# Minibinder design against a fatty acyl CoA synthetase

The target was a protein from Acetobacteraceae described as a fatty acyl CoA synthetase, and the sequence used may represent a single domain.

Target sequence: MTLRRRRLGMLLATCAAFGPARRAAAAESLRLEELMARFAAIPERRASFRETRTFAALDQPLESTGTLLYRRPAYLEKDTDWPQRERLVVDGMRLTETLGDAPPRVLDLGSRPEVATLVEAIRGPLSGDLDALRRVFDVRLAGAWGDWTLDLLPRAEAARLLRSVRLDGAGTVVRRFLLTQPNGDAQQMLIAPAA

The site centred on the target's A56–P61 loop and the adjoining strand residues R53, F55, L62 and E63. It also included W82, P83, Q84 and E86, along with N183 and D185.

The binder had 83 residues and began from this sequence: NEGEEVIDAELKESMEKDGLTFYAYLIKYDTGRQEVLLIAEDGEFEMRFRIKNPSPEFIEQVRPILQDILAQFYQKYLAYKNQ

Predicted structure:
Amino acid sequence: MTLRRRRLGMLLATCAAFGPARRAAAAESLRLEELMARFAAIPERRASFRETRTFAALDQPLESTGTLLYRRPAYLEKDTDWPQRERLVVDGMRLTETLGDAPPRVLDLGSRPEVATLVEAIRGPLSGDLDALRRVFDVRLAGAWGDWTLDLLPRAEAARLLRSVRLDGAGTVVRRFLLTQPNGDAQQMLIAPAA
Amino acid sequence: NEGEEVIDAELKESMEKDGLTFYAYLIKYDTGRQEVLLIAEDGEFEMRFRIKNPSPEFIEQVRPILQDILAQFYQKYLAYKNQ
Repeated sequence: MTLRRRRLGMLLATCAAFGPARRAAAAESLRLEELMARFAAIPERRASFRETRTFAALDQPLESTGTLLYRRPAYLEKDTDWPQRERLVVDGMRLTETLGDAPPRVLDLGSRPEVATLVEAIRGPLSGDLDALRRVFDVRLAGAWGDWTLDLLPRAEAARLLRSVRLDGAGTVVRRFLLTQPNGDAQQMLIAPAA
Repeated sequence: NEGEEVIDAELKESMEKDGLTFYAYLIKYDTGRQEVLLIAEDGEFEMRFRIKNPSPEFIEQVRPILQDILAQFYQKYLAYKNQ
């Protein structure tokens, strides 16, 4: 990149992203079933994101910012504001993509299992449906309530599409999502709750 | 740079927006390797992206992100010009 300016616009997102320090409590151990049950109880999540996408075929990463909305049981919205407006809406098996002012494009996830797998990598954990997750992933939890890591390691057919998925968080708040693919592509979102 | 020499550079596409010109070149090397070179410039400002190993399969996967690349170029150009 031959042109770069230092900006102060990152301060607000950074401050909002940092929650309290790790809690030292009597219930420091955390069970996977308990975390998933608490996720399943949340009807709606709103957050902002900063995303870095790395493609094996590109010599530079792509960055974007925007907002996320999850609504139980199967609604996920990613609304990118920068560098251009883009809206991805997944509702059940229907994905709708809108780029800027262009007409929406609709995709049936049932006919595109590779896209469906990528969608479930983020929507599945947020739903808290552990049985559904275990059909596709080996699900591993590490850490404590105040600072945990959830690893989704794809099984069988999904391993052709995904290398790994990781969520980092505290309590019921997801702070980071990291997805890697066998071809070397990667997507990282740094996530901060809107409320 | 790795002992490879360019043997062909074909302009595949160009476009202009608000004084910024965008080029897409197909570059062929004497080793048989290919890449796509994306350049955005206005005479003083220049940015480059390289797409390594542009297969037909990759082109189908990359087409959706070309809009993101152009948008990122344009936004960084505006930030440079307007401060």

Its fourth strand and the following loop ran alongside target A57–Q60, while its helix lay against target L58, L62 and W82–Q84. Each mutant was built from, and compared with, the best design so far, called the incumbent. All structures and outcomes came from computational prediction, not measurement, and real binding may differ.

## 1. K52E

Binder K52, in the loop after the fourth strand, rested against target A57 and shared a backbone hydrogen bond with it. With glutamate there, the modelled interaction got much weaker, and the starting design remained the incumbent. The mutant could not be placed reliably on the target. Repulsion from nearby target D59 was a plausible cause.

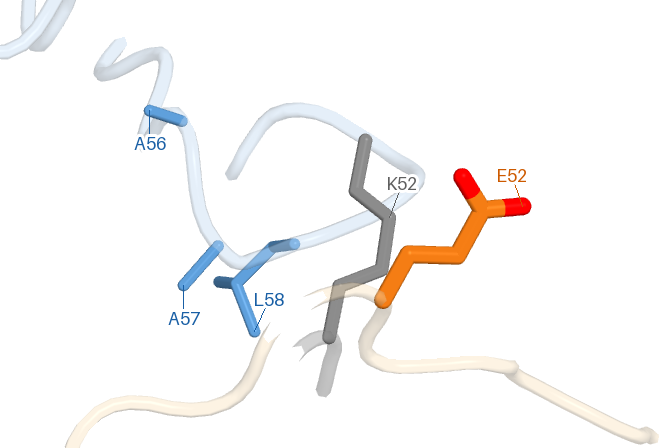
Binder K52E near target A56, A57 and L58, with the old side chain in gray, the new one in orange and target residues in blue. These views use one predicted model apiece and draw its polar contacts as dashes; the text follows the consensus of the predictions, so the two can differ.

## 2. K76E

K76, on the binder's helix, had no consistent contact with the target. Its replacement was predicted to be strongly deleterious and was dropped. No dependable binding arrangement emerged. The charge reversal may have mattered at a distance, but the contacts offered no explanation.

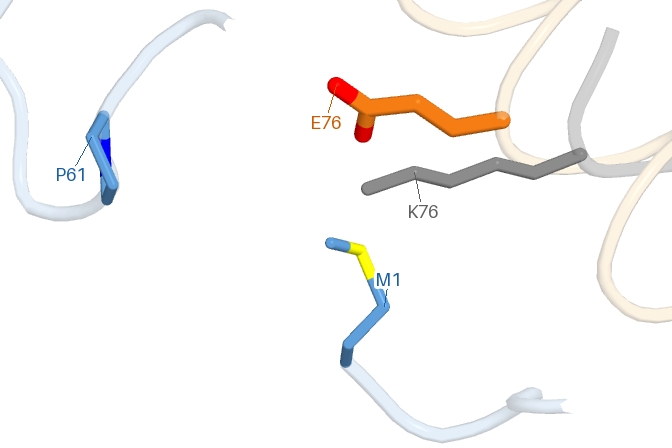
Binder K76E with target M1 and P61.

## 3. F49Y, K52H and A71G

In the binder, strand residue F49 lay against target Q60 and L62, K52 paired with target A57, and helix residue A71 met target P83 and Q84. This mutant came out behind in the prediction and was set aside. Its placement was uncertain. Tyrosine added a polar hydroxyl and glycine could have loosened the helix, but none of the replacements could be blamed individually.

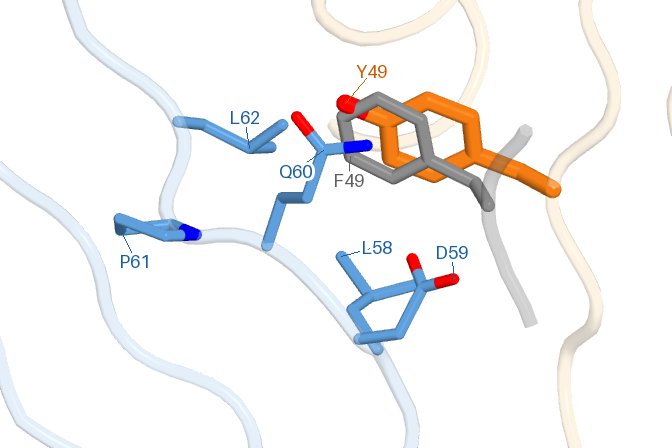
Binder F49Y beside target L58, D59, Q60, P61 and L62.

## 4. K52L

Binder K52, with its contact and backbone bond to target A57, was this time replaced by leucine. The modelled interaction got stronger, and the mutant became the incumbent. L52 kept both links to A57 and also reached target D59, although binder I51 lost its hold on target L58. Given the glutamate result, an uncharged, hydrophobic side chain seemed to suit this part of the loop.

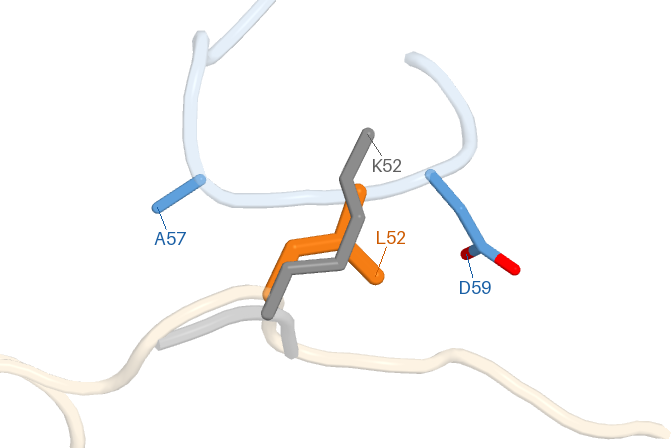
Binder K52L next to target A57 and D59.

## 5. I69M

I69, on the binder's helix, sat against target L58 and L62. Methionine came out far behind in the prediction and was not kept. The model found no convincing placement for the mutant. Both residues are hydrophobic, so the difficulty may have lain in how the longer, more flexible chain fitted among its neighbours in this particular design.

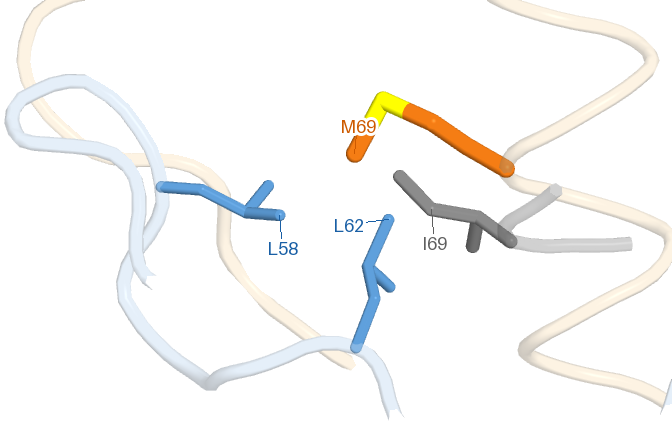
Binder I69M with target L58 and L62.

## 6. Q61R

Binder helix residue Q61 made no lasting contact with the target. Arginine was predicted to be highly deleterious, so the incumbent stayed. The arrangement of the complex became unclear, and with no established contact to lose at this position, the cause was not evident.

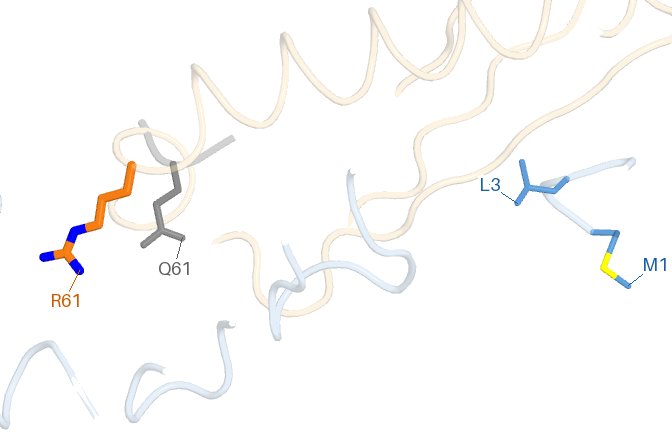
Binder Q61R with target M1 and L3.

## 7. V62I

V62 was another binder helix residue without a regular partner on the target. The modelled interaction got weaker with isoleucine, and the replacement was discarded. I62 did not engage the target either, but the binder shifted, bringing its I51 against target L58 and its F58 against target A57. The extra methyl group may have disturbed the binder's own packing, and the new contacts evidently did not compensate.

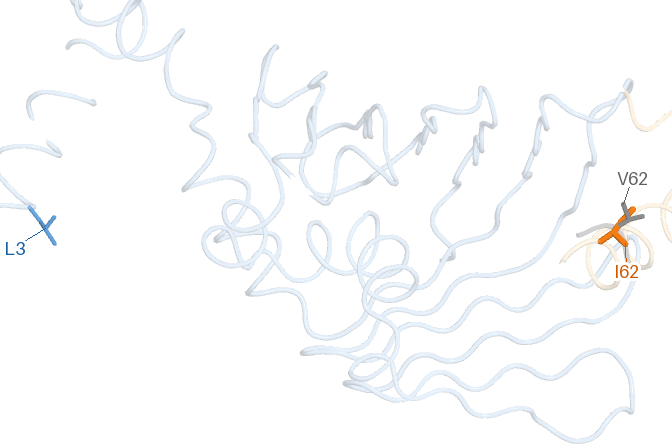
Binder V62I with target L3.

## 8. R50L

R50, on the binder's fourth strand, lay against target D59, hydrogen-bonded to it through the backbone and, in this incumbent, formed a salt bridge with it. The leucine mutant fell far behind in the prediction and was rejected. It had no well-defined position on the target. Leucine could in principle keep the backbone pairing, so losing the long, positive side chain beside the aspartate was the likelier problem.

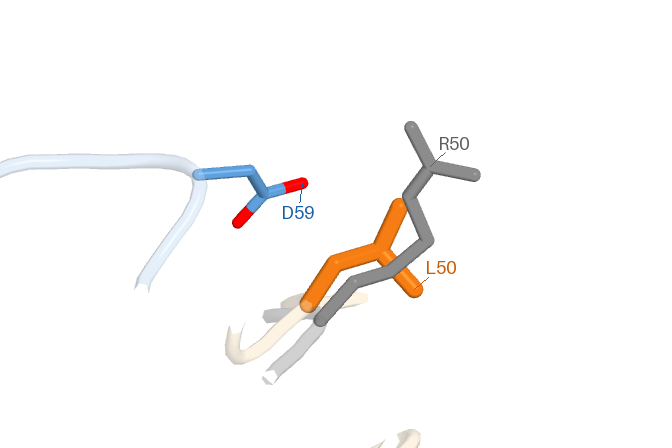
Binder R50L beside target D59.

## 9. I51V, Q61R and I69M

Binder loop residue I51 only grazed target A57 and L58, Q61 had no regular partner, and I69 rested on target L58 and L62. Together, the replacements made the modelled interaction much stronger, and this mutant took over as the incumbent.

The binder settled into a shifted position. V51 brushed target A57, R61 came lightly against target A56, A57, N183 and D185, and M69 retained both leucines. Binder L52 gained target L58, and binder F58 gained target A57 and L58.

Q61R and I69M had each been strongly deleterious in the prediction when made alone, so their effects depended on context. The smaller valine may have made room for closer hydrophobic packing around the target loop, but it was never tested by itself.

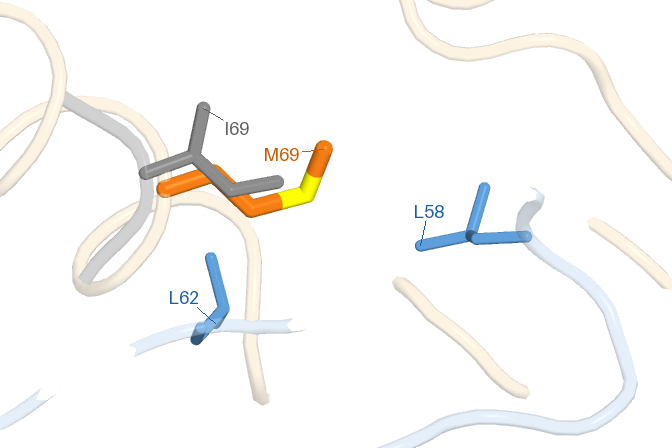
Binder I69M against target L58 and L62.

## 10. F73Y

F73, on the binder's helix, did not consistently touch the target. Tyrosine was predicted to be markedly deleterious and was not adopted. The complex could no longer be modelled with confidence. The hydroxyl may have been awkward within the binder's own fold, though the interface contacts could not show this.

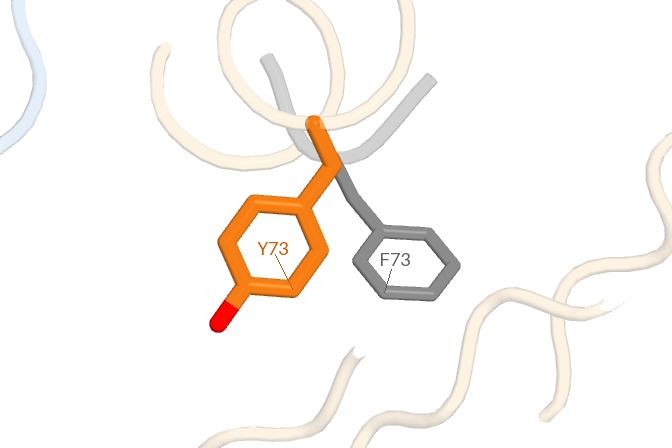
Binder F73Y, with no target residue near enough to appear.

## 11. R48F, R61E and Q75E

Binder R48 made a hydrogen bond involving the backbone with target Q60, and R61 lightly touched target A56, A57, N183 and D185. Binder Q75 lay against target W82 and P83 and bonded to the P83 backbone. The modelled interaction got far weaker, leaving the incumbent in place.

No reliable arrangement was found. Every replacement made the binder more negative, E61 could have faced target D185, and E75 could not donate the glutamine's hydrogen bond. These possible costs could not be separated.

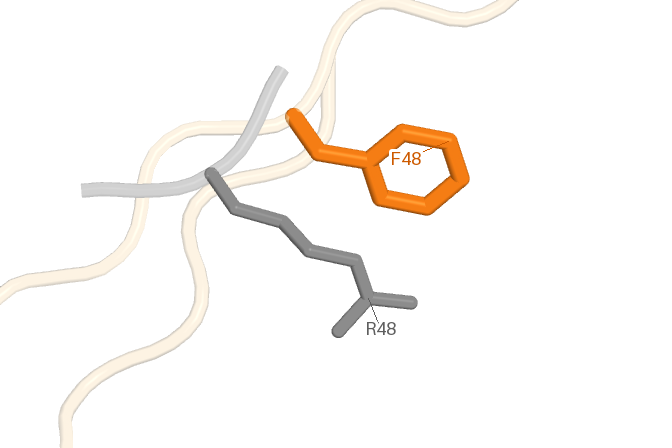
Binder R48F, with no target residue within the view.

## 12. F58Q

Binder helix residue F58 covered target A57 and L58. Glutamine came out a long way behind in the prediction, so phenylalanine stayed. The mutant's placement was doubtful, probably because a polar amide was a poor substitute for an aromatic ring against these nonpolar side chains.

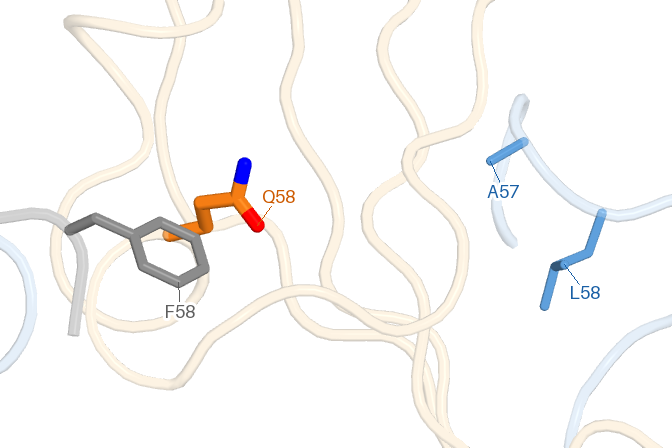
Binder F58Q with target A57 and L58.

## 13. R50I, F58V and D68S

Binder R50 paired with target D59, and F58 covered target A57 and L58. On the helix, binder D68 formed a salt bridge with target R53 and a hydrogen bond with target Q84. The combination was predicted to be severely deleterious and was abandoned. It yielded no trustworthy complex. Replacing R50 or F58 alone had already been costly with other residues, so the result said little about D68S itself.

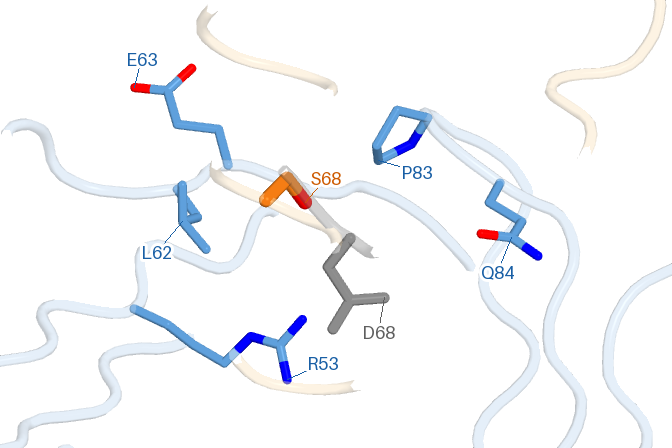
Binder D68S among target R53, L62, E63, P83 and Q84.

## 14. S14E, L37F and D68A

S14 and L37, on the binder's first and third strands, had no stable target contacts, whereas D68 bonded to target R53 and Q84. This mutant came out behind in the prediction, and the incumbent was retained. E14 and F37 remained out of contact, and A68 only skimmed target R53 and L62. Losing the aspartate's polar bonds was the most visible explanation, although the other replacements may have contributed.

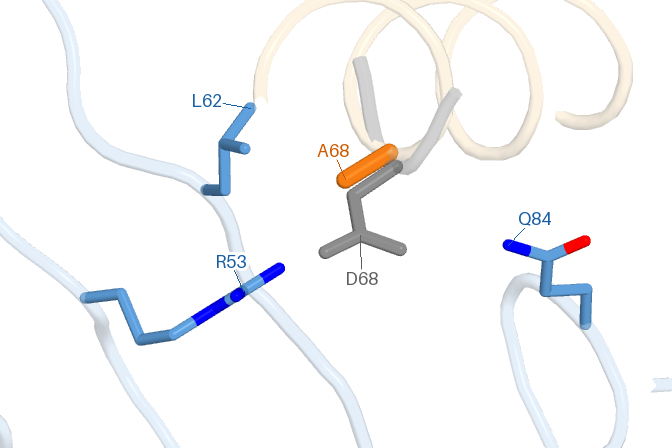
Binder D68A near target R53, L62 and Q84.

## 15. R61H

Binder R61 had glancing contacts with target A56, A57, N183 and D185. Histidine was predicted to be about neutral and did not displace the incumbent. H61 made no persistent contact, which suggested that the arginine's light touches contributed little in this design.

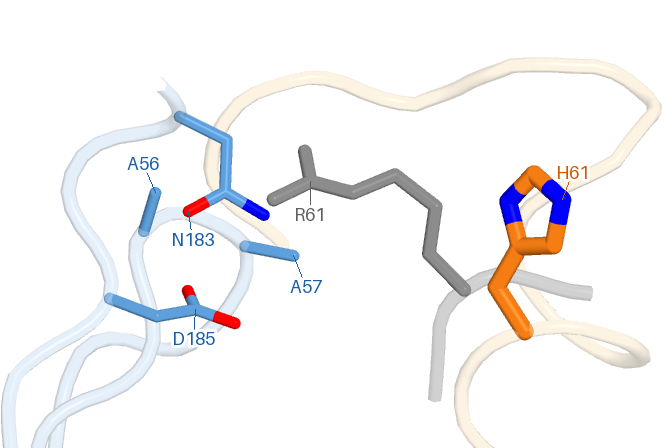
Binder R61H with target A56, A57, N183 and D185.

## 16. R61Q, A71Y and Q75R

Besides the lightly engaged R61, this mutant altered binder A71, which met target P83 and Q84, and binder Q75, which lay on target W82 and P83 and bonded to the P83 backbone. The modelled interaction was essentially unchanged, and the replacements were not carried forward.

Q61 just reached target A57. Y71 and R75 kept their predecessors' neighbours, but the bond to P83 disappeared, as did the contact between binder F49 and target L62. This end of the site seemed to accommodate larger side chains, though gains and losses may have cancelled.

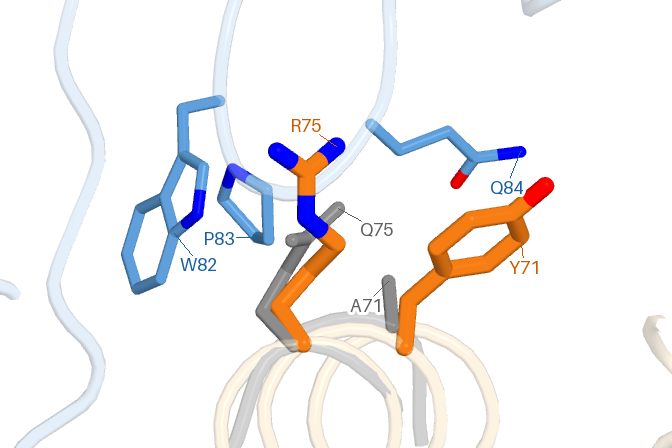
Binder Q75R and A71Y beside target W82, P83 and Q84.

## 17. K12L

K12, on the binder's first strand, had no sustained contact with the target. Leucine was predicted to be beneficial, and the mutant became the new incumbent. L12 made no such contact either, so the interface did not explain the gain. An effect on the binder's own fold was one possibility.

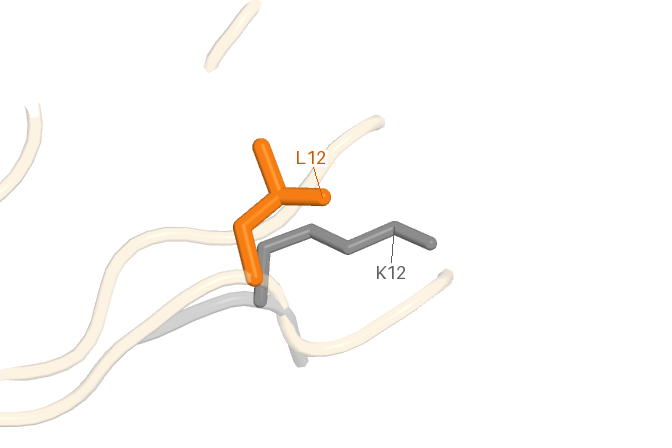
Binder K12L, with no target residue close enough to show.

## 18. Q72R

Binder helix residue Q72 sat against target L62 and P83 and hydrogen-bonded to the backbone of target E63. With arginine, the modelled interaction got much weaker, and the incumbent stood.

R72 found no regular partner and the binder shifted. Binder F49 lost target L62, while binder D68 and Q75 lost their hydrogen bonds to target Q84 and P83, respectively. The longer, charged side chain probably did not fit the glutamine's space and displaced the helix.

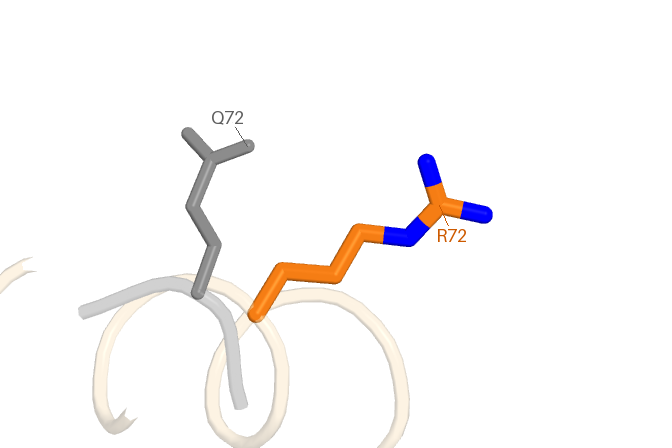
Binder Q72R, with no target residue close enough to be included.

## What the predictions favored

The best design was mutant 17, which carried K12L, I51V, K52L, Q61R and I69M. It came out far ahead of the start in the prediction, with a confidently modelled interface.

Final sequence: NEGEEVIDAELLESMEKDGLTFYAYLIKYDTGRQEVLLIAEDGEFEMRFRVLNPSPEFIERVRPILQDMLAQFYQKYLAYKNQ

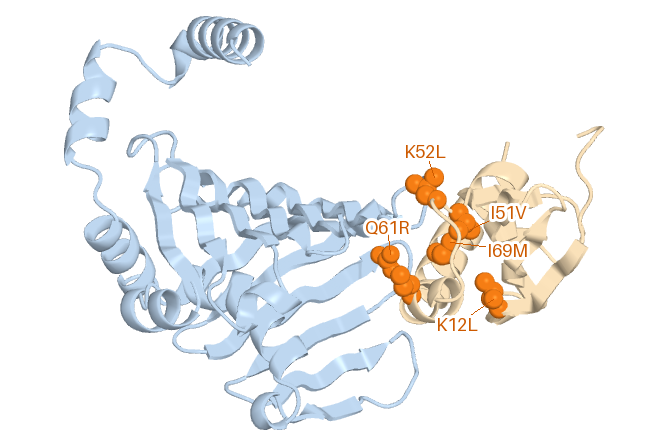
The whole final complex, with the target in pale blue, the binder in pale orange and side chains that differ from the start as orange spheres.

The predictions favored a binder strand paired with the target loop, with R48, R50 and L52 hydrogen-bonded to target Q60, D59 and A57. Arginine was preferred at position 50 and leucine at 52. Hydrophobic side chains covered the target's nonpolar patch: binder F49, L52, F58 and M69 surrounded target L58, while binder F49, M69 and the untested I65 met target L62, with I65 also reaching target F55. Methionine at 69 helped form a better design only in company with V51 and R61.

Along the helix, the models supported an acidic residue at 68 facing target R53 and Q84, despite nearby target E86, and a glutamine at 72 reaching the target E63 backbone. Binder positions 71 and 75, against target W82–Q84, appeared more tolerant. So did 61, even though its arginine formed a salt bridge with target D185 in the final model.

The replacements to avoid, on these predictions, were glutamate at binder position 52, leucine at 50, glutamine at 58 and arginine at 72. Residues without target contacts also called for care, since V62I, F73Y and K76E were all predicted to be deleterious.